Changing a nanobody against a thioredoxin domain-containing protein

The target is a thioredoxin domain-containing protein from Pseudomonadota.

Target sequence: MKTILLLALSATLLIAGCDRGGRDPVFDDSIKGQTAPDFSLPQLGKDTPLKLSDYKGKLVLLNFWASWCPPCRVEVPDFVAMQSKYGGEKFTIIGVSIEGKDEMMPFVTANKMNYPLTYGQDAGNKLAATYGDPDGALPYSVLISPEQKVLDIYTGIISKEKFEKILAKHL

Starting nanobody, numbered sequentially along the chain: QVQLVESGGALVQPGGSLRLSCAASGFTGSILVARWYRQAPGKEREWVAGMDLRDGSTSYEDSVKGRFTISRDDARNTVYLQMNSLKPEDTAVYYCNVFAGRIYWGQGTQVTVSS

This is the structural model for those sequences.
């Protein structure tokens, strides 16, 4: 462990049970082609929960994020623009924050986020794991067909150019 | 091996102070964000404080603003939570986590505020 000059000693002392967190994120793409798991989580700005099953008939980009996540912050302005351009009867982004409502709100307001948002620290992380991201890597996105099948998964930032290509293929 | 080790939890009287430490080791990439959470018995884990390690910006949950301060020592790969004016409501297990492409959690340290 050359990058931690502190210490081979520290690593030795902590061998018991903690070494499993040291690997690059592992993604489970076996969900591709399967029915997208339904969920019901609190929805920003509404008294009723957001349920994925309510979005049958739309192509959905399900995006796991956090307002404190630097690469997430980088892609949000493009997502807002893409939602403005393509959002409607046939397409929407859904953001699943792994935060509580109050934590994400300053960022949501400042960036005028314009797509459905749901949230929950534990619930959001568990849902990401269900969708093939058990390590909680962020940002993480899942493309869901109007028939509610998982079409693809995307790890890391989705550039505007890549987003346009995804929609050209599937919308 | 990636590890986060919290320390500094203790029993303290109301109005007292504690400083928690979170020592990070074994990371292969840059740590971008450090955060403190707490979990009281029977409650969900809640966010307490966070720091973006690239620019040093900080944020706090409303009930701890002005009492708690997150800080860091980059040379030691350690993040701190200075807790002042402690209240019985601050009794919880305190967890640090960090983001380095994904989230890594520590095992927690117990803070008890009781007379």
């Amino acid at each position: 462990m050359k990058t931690i000059l502190l210490l081979a000693l520290s690593a030795t002392l902590l061998i018991a049970g903690c070494d499993r967190g040291g690997r690059d994120p592992v993604f489970d793409d076996s969900i591709k082609g399967q029915t997208a798991p339904d969920f019901s989580l609190p929805q920003l700005g509404k008294d009723t929960p957001l349920k994925l099953s309510d979005y049958k008939g739309k192509l959905v980009l399900l995006n796991f994020w956090a307002s404190w996540c630097p690469p997430c912050r980088v892609e949000v302005p493009d997502f807002v623009a893409m939602q403005s351009k393509y959002g409607g009867e046939k397409f929407t982004i859904i953001g699943v924050s792994i935060e509580g409502k109050d934590e994400m709100m300053p960022f949501v307001t400042a960036n005028k986020m314009n797509y459905p948002l749901t949230y929950g620290q534990d619930a959001g992380n568990k849902l990401a794991a269900t969708y093939g991201d058990p390590d909680g890597a962020l940002p993480y996105s899942v493309l869901i067909s109007p028939e509610q099948k998982v079409l693809d998964i995307y790890t890391g930032i989705i550039s505007k150019e890549k987003f346009e290509k995804i929609l050209a293929k599937h919308l | 091996q990636v590890q986060l080790v919290e320390s500094g939890g203790a029993l303290v009287q109301p109005g007292g102070s504690l400083r928690l430490s979170c020592a990070a080791s074994g990371f292969t990439g840059s740590i971008l964000v450090a955060r403190w959470y707490r979990q009281a018995p029977g409650k969900e884990r809640e966010w307490v404080a966070g720091m973006d390690l690239r620019d040093g910006s900080t944020s706090y949950e409303d009930s701890v603003k002005g009492r708690f301060t997150i800080s860091r020592d980059d040379a030691r790969n350690t993040v701190y939570l200075q807790m002042n004016s402690l209240k019985p409501e601050d009794t919880a297990v305190y967890y640090c986590n960090v983001f380095a492409g994904r989230i890594y959690w520590g095992q927690g340290t117990q803070v008890t505020v009781s007379s």

The structures and binding effects described here may be plausible, but all are computed and none is measured.

1. Do Gly26Met and Leu32Met, both in the binder's CDR1, compromise predicted recognition of the target? Gly26 has no steady contact, while Leu32 rests against the target's Pro70. No, recognition is essentially unaffected, and the starting design remains the parent sequence, the best so far on which each candidate is built. The binder shifts its pose, but Met32 still meets Pro70 and Met26 finds no lasting partner. One greasy side chain probably serves much like another against the proline ring.

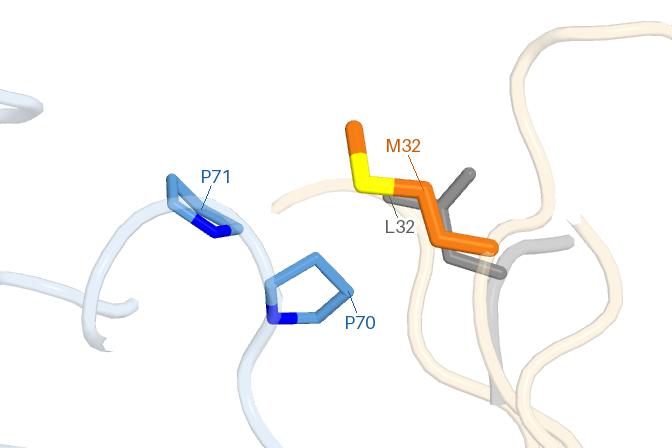
Leu32Met beside the target's Pro70 and Pro71, with the old side chain gray, the new one orange and target residues blue. Each close-up shows one of several predicted models, with close polar atoms joined by dashes; only those that persist from model to model count as bonds in the text.

2. In CDR1, Phe27 makes no lasting contact, and Val33 sits against the target's Trp68 and Pro70. Is Phe27Ser with Val33Ile a predicted upgrade? No, it is a large downgrade, with no reliable bound arrangement, and both changes are dropped. Isoleucine may crowd a snug site, or the loop may need Phe27 to hold its shape; this candidate cannot separate the two.

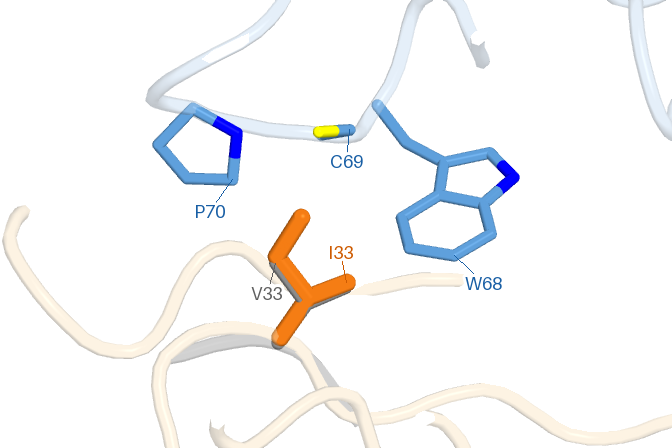
Val33Ile overlaid on the parent's pose, with the target's Trp68, Cys69 and Pro70.

3. Tyr104, in CDR3, lies against the target's Gly22. We would like to know whether Tyr104Met should be considered a predicted downgrade from the parent sequence. Yes, a severe one, so tyrosine stays. The variant cannot be placed on the target with confidence, a larger effect than the modest contact with Gly22 explains.

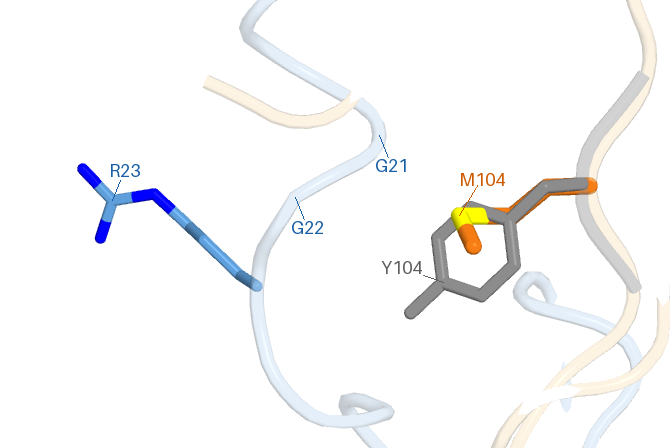
Tyr104Met superimposed on the parent's pose, near the target's Gly21, Gly22 and Arg23.

4. For predicted binding, is Leu32Glu with Ala100Lys an upgrade or a downgrade? Leu32 in CDR1 leans on the target's Pro70, and Ala100 in CDR3 has no steady partner. An upgrade, and this candidate becomes the parent sequence. The pose shifts, Glu32 only grazes the target's Pro70 and Pro71, and Lys100 makes no persistent contact. The contacts do not account for the gain, and neither change can take the credit alone. A hydrophobic side chain at 32 does appear dispensable.

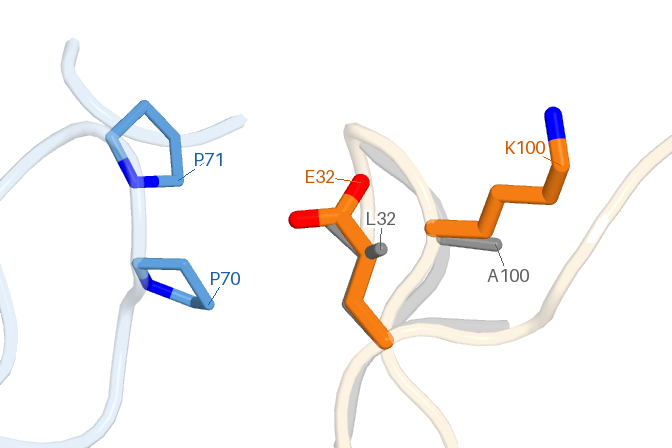
Leu32Glu and Ala100Lys, shown with the target's Pro70 and Pro71.

5. Gly101 in CDR3 forms a backbone-to-backbone hydrogen bond with the target's Leu138. Would you expect Gly101Met to loosen the binder's hold? No, it is predicted to tighten it, and the change is carried forward. Met101 keeps the backbone bond and also settles against the target's Asp24 and Pro25, although the binder's Val2 loses touch with the target's Gly21. The new side chain may cover surface that glycine leaves bare, and replacing glycine may also make the loop less floppy.

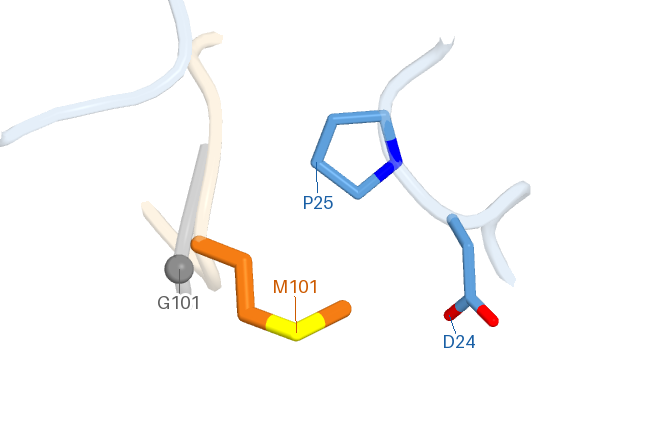
Gly101Met next to the target's Asp24 and Pro25.

6. Arg102 in CDR3 lies along the target's Pro25, Asp135 and Ala137, forming a salt bridge with Asp135 and a hydrogen bond to its backbone. Does Arg102Thr compromise modelled recognition? Yes, it does, and arginine is retained. Thr102 hydrogen-bonds to the backbone of Asp135 and Ala137 and still touches Ala137, while the binder's Glu32 moves onto the target's Pro70. These apparently do not make up for the lost salt bridge and Pro25 contact, which draw on arginine's charge and reach.

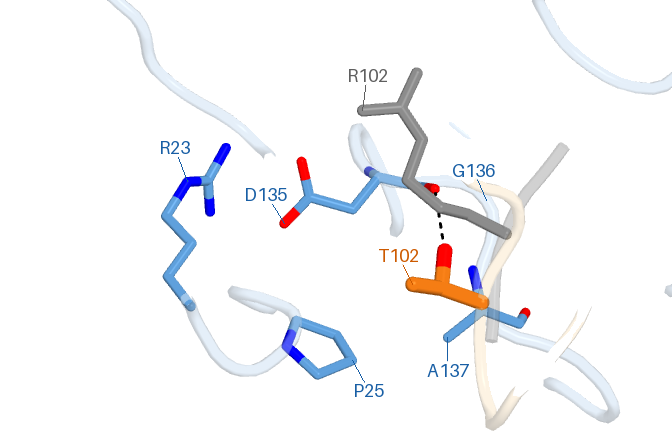
Arg102Thr among the target's Pro25, Asp135, Gly136 and Ala137.

7. Is Ile103Gln, which replaces a CDR3 residue resting on the target's Trp68, a predicted upgrade? Yes, an upgrade, and it joins the parent sequence. Gln103 stays against Trp68 and adds a hydrogen bond to the target's Asn125. Glutamine probably suits this spot because its carbon stem can lie on the indole ring while its amide reaches a polar partner that isoleucine cannot use.

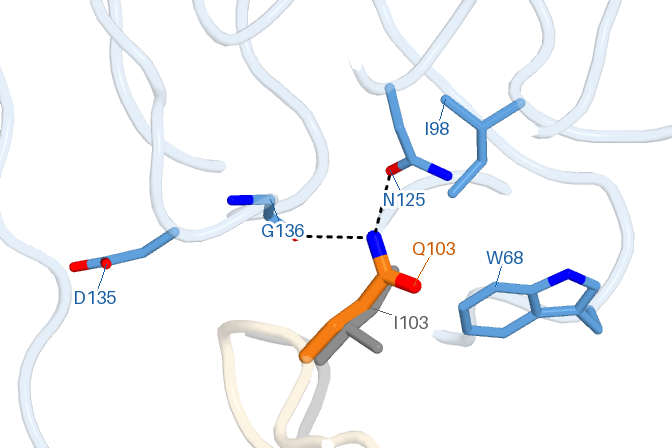
Ile103Gln with the target's Trp68, Ile98 and Asn125.

8. Glu32 in CDR1 brushes the target's Pro70 and Pro71, and Met101 in CDR3 now has only its backbone bond to the target's Leu138 as a steady contact. Should Glu32Gln with Met101Gly be considered a predicted downgrade? Yes, a downgrade, and neither change is kept. Both positions retain their contacts, but the binder's framework Arg45 loses a backbone hydrogen bond with the target's Gln121. Candidate 5 favors methionine over glycine, so that reversal is a plausible cause, though removing the charge at 32 may contribute.

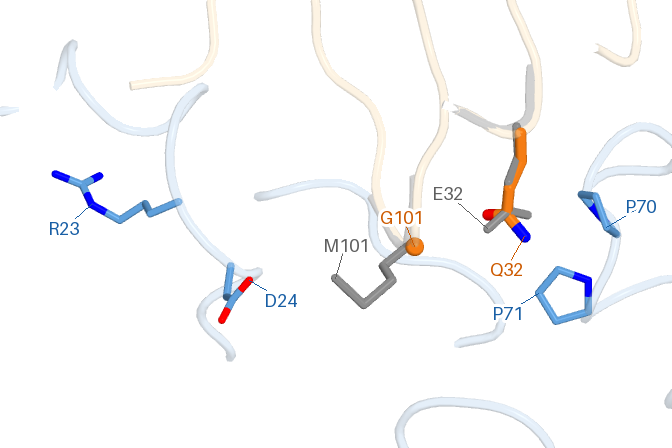
Met101Gly and Glu32Gln, with the target's Arg23, Asp24, Pro70 and Pro71.

9. Tyr104Phe removes the hydroxyl from the CDR3 ring that lies on the target's Gly22. For modelled binding, is it an upgrade or a downgrade? Neither; it is a sideways move, and the parent sequence stands. Phe104 only skims the target's Gly22 and Arg23, which suggests that neither the hydroxyl nor close contact with Gly22 matters much here.

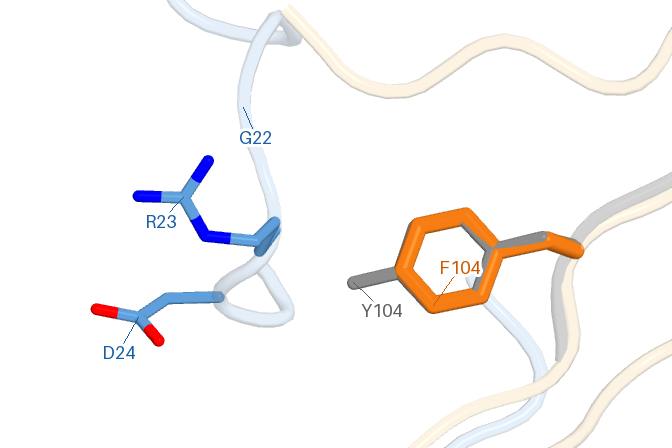
Tyr104Phe alongside the target's Gly22, Arg23 and Asp24.

10. Would you expect Tyr104Asp, which trades the same ring on the target's Gly22 for a short acid, to loosen the binder's hold? No, the predicted hold is about the same, and the change is not adopted. Asp104 forms a salt bridge with the target's Arg23, which the binder's Phe27 and Arg102 now also touch, while the binder's Arg45 loses its backbone bond with the target's Gln121. Gains and losses may cancel, and a salt bridge on a loop may be worth little if water competes for it.

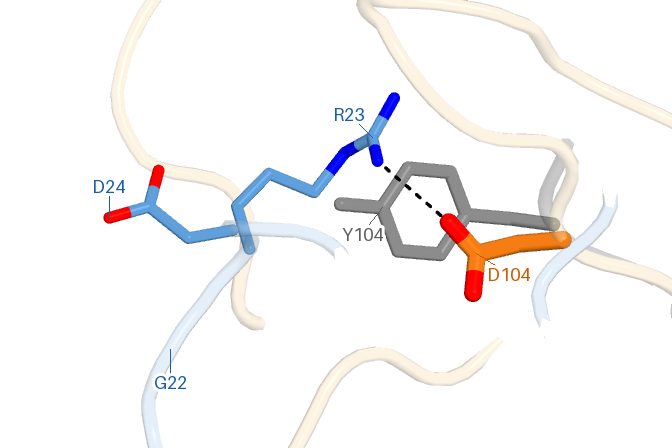
Tyr104Asp with the target's Gly22, Arg23 and Asp24.

11. In CDR3, Arg102 pairs with the target's Asp135 and touches Pro25 and Ala137, while Tyr104 meets the target's Gly22. Do Arg102Ser and Tyr104Gly together compromise predicted recognition? Yes, badly: no dependable complex emerges, and the pair is discarded. Serine lacks arginine's charge and length, echoing candidate 6, and glycine may slacken the end of the loop. How the damage divides between them is unknown.

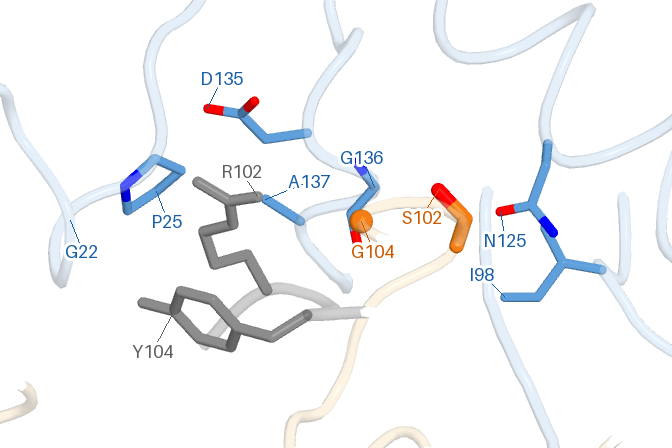
Arg102Ser and Tyr104Gly overlaid on the parent's pose, with the target's Gly22, Pro25, Asp135 and Ala137.

12. Phe99 in CDR3 nestles among the target's Trp68, Cys69, Pro70, Pro71 and Leu138. Is Phe99Ile a predicted upgrade? No, it is a steep downgrade, leaving the binding mode uncertain, and phenylalanine stays. A broad, flat ring probably fits these tryptophan and proline surfaces in a way that a smaller, branched side chain cannot. Being hydrophobic seems not to be enough.

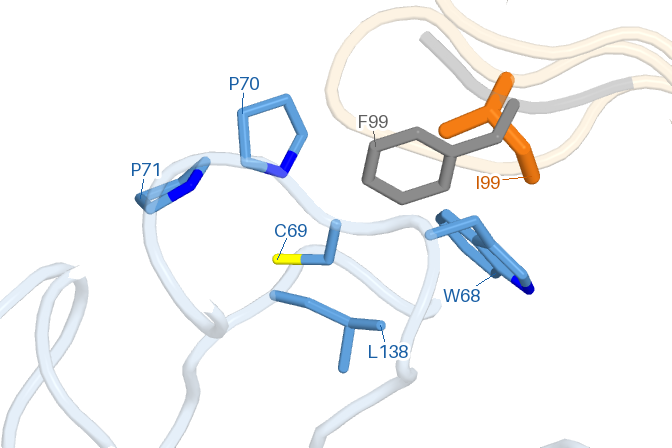
Phe99Ile amid the target's Trp68, Cys69, Pro70, Pro71 and Leu138.

13. We would like to know whether Tyr104Lys, putting a positive charge where the CDR3 tyrosine meets the target's Gly22, is a predicted downgrade. No, it is essentially a lateral move, and the parent sequence is unchanged. Lys104 has no steady target contact. With a ring, an acid and a base all tolerated, this position seems to contribute little directly. The poor result for methionine, obtained in the starting design, remains unexplained.

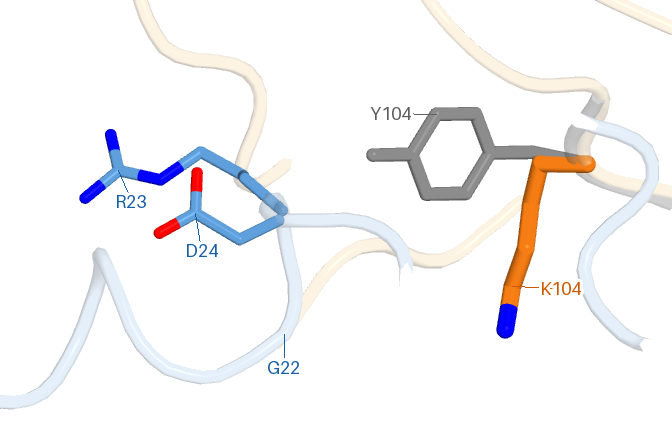
Tyr104Lys near the target's Gly22, Arg23 and Asp24.

14. Arg35 in CDR1 lies against the target's Trp68 and forms a salt bridge with the target's Glu103. For predicted binding, is Arg35Ser an upgrade or a downgrade? A major downgrade, with no trustworthy placement on the target, so it is set aside. Serine is neutral and probably too short to reach either partner, whereas arginine can offer a flat surface to the tryptophan and a positive charge to the glutamate at once.

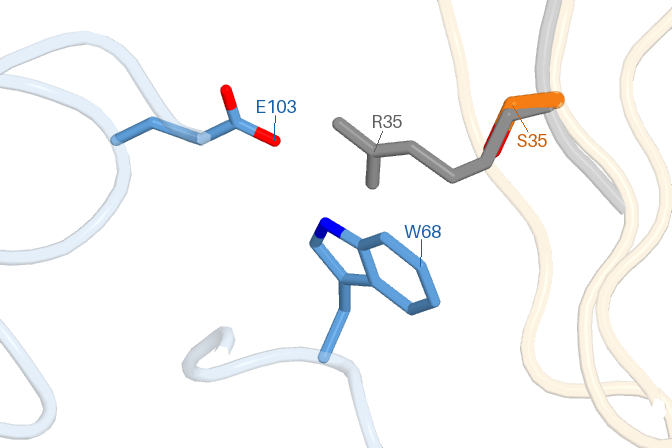
Arg35Ser superimposed on the parent's pose, with the target's Trp68 and Glu103.

15. Would you expect the CDR3 changes Arg102Asn and Gln103Tyr to loosen the binder's hold? Arg102 touches the target's Pro25 and Ala137 and pairs with Asp135; Gln103 rests on the target's Trp68 and bonds to Asn125. Yes, the predicted hold loosens greatly, no convincing pose is found, and both changes are rejected. Asparagine cannot form the salt bridge, and tyrosine may be too bulky for glutamine's place. Either or both could be responsible.

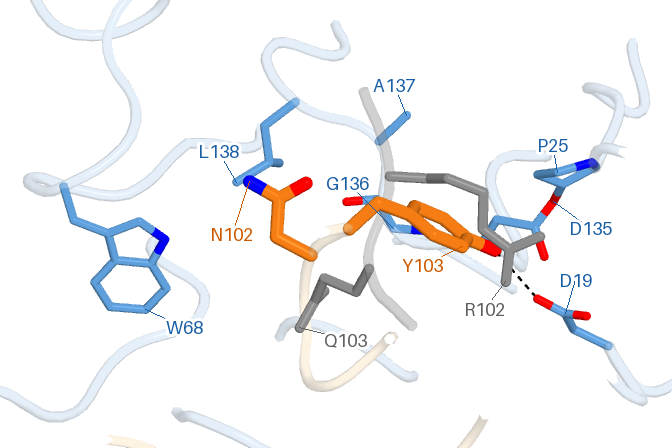
Gln103Tyr and Arg102Asn, with the target's Pro25, Trp68, Asp135 and Ala137.

16. In CDR1, Thr28 has no regular partner, while Arg35 engages the target's Trp68 and Glu103. Do Thr28Glu and Arg35Tyr compromise computed recognition? Yes, severely; the binder has no well-defined position, and the parent sequence is kept. Tyrosine offers bulk but no positive charge for the target's Glu103. That fits the result with serine at 35, though an effect of Glu28 cannot be excluded.

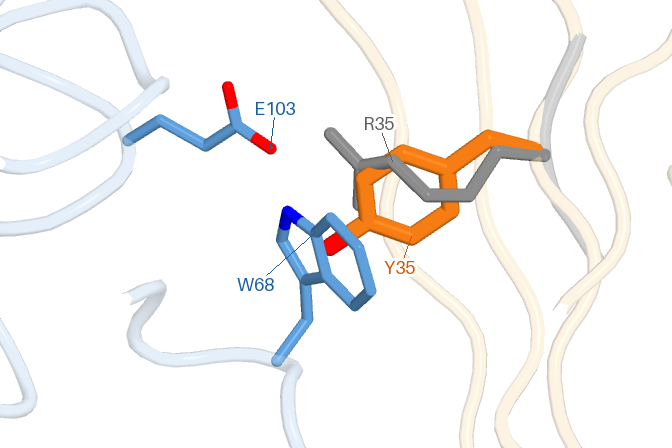
Arg35Tyr overlaid on the parent's pose, beside the target's Trp68 and Glu103.

17. Gln103 in CDR3 touches the target's Trp68 and hydrogen-bonds to Asn125. Is Gln103Tyr on its own a predicted upgrade? No, it is a large downgrade without a reliable pose, and glutamine remains. This change alone could therefore account for candidate 15. Since isoleucine is accommodated despite lacking the hydrogen bond, the likelier problem is the size and rigidity of the tyrosine ring.

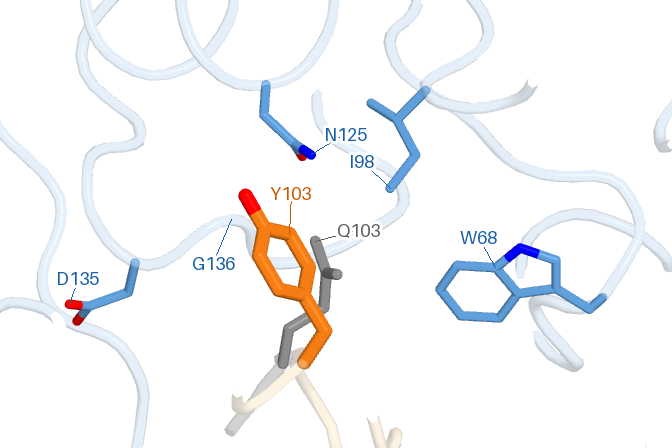
Gln103Tyr with the target's Trp68, Ile98 and Asn125.

The best design overall is candidate 7, carrying Leu32Glu, Ala100Lys, Gly101Met and Ile103Gln. It is predicted to bind far better than the starting nanobody, with a confidently modelled interface.

Final sequence: QVQLVESGGALVQPGGSLRLSCAASGFTGSIEVARWYRQAPGKEREWVAGMDLRDGSTSYEDSVKGRFTISRDDARNTVYLQMNSLKPEDTAVYYCNVFKMRQYWGQGTQVTVSS

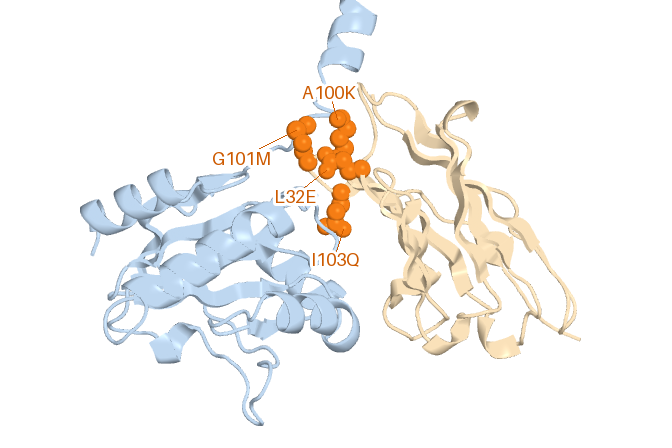
The whole final complex, with the target pale blue, the binder pale orange and side chains that differ from the start as orange spheres.

What does this target want from a binder? The predictions favor close coverage of its Trp68 to Pro71 stretch, supported by charge pairs nearby. On the binder, that means an aromatic ring at 99, arginine at 35 for the target's Trp68 and Glu103, and arginine at 102 for the target's Asp135. They also favor a slender, polar glutamine at 103 that reaches the target's Asn125, and methionine over glycine at 101, whose backbone bonds to the target's Leu138. Glu32 and Lys100 are favored as a pair, for reasons the contacts leave open.

The binder's Val33 and Arg54 also meet the target's Pro70, while its framework contributes Tyr37 and Arg45 at the target's Gln121 and Trp47 at the target's Glu103. None of these is changed on its own, so their importance is uncertain. The same holds for the binder's Glu44, which sits near the like-charged Asp122 of the target.

The predictions weigh against replacing Arg35 or Arg102 with neutral residues, exchanging Phe99 for isoleucine, putting a bulky ring at 103, or combining Phe27Ser with Val33Ile. Position 104 accepts several kinds of side chain, but none tried improves on tyrosine, and methionine there fares badly in the starting design.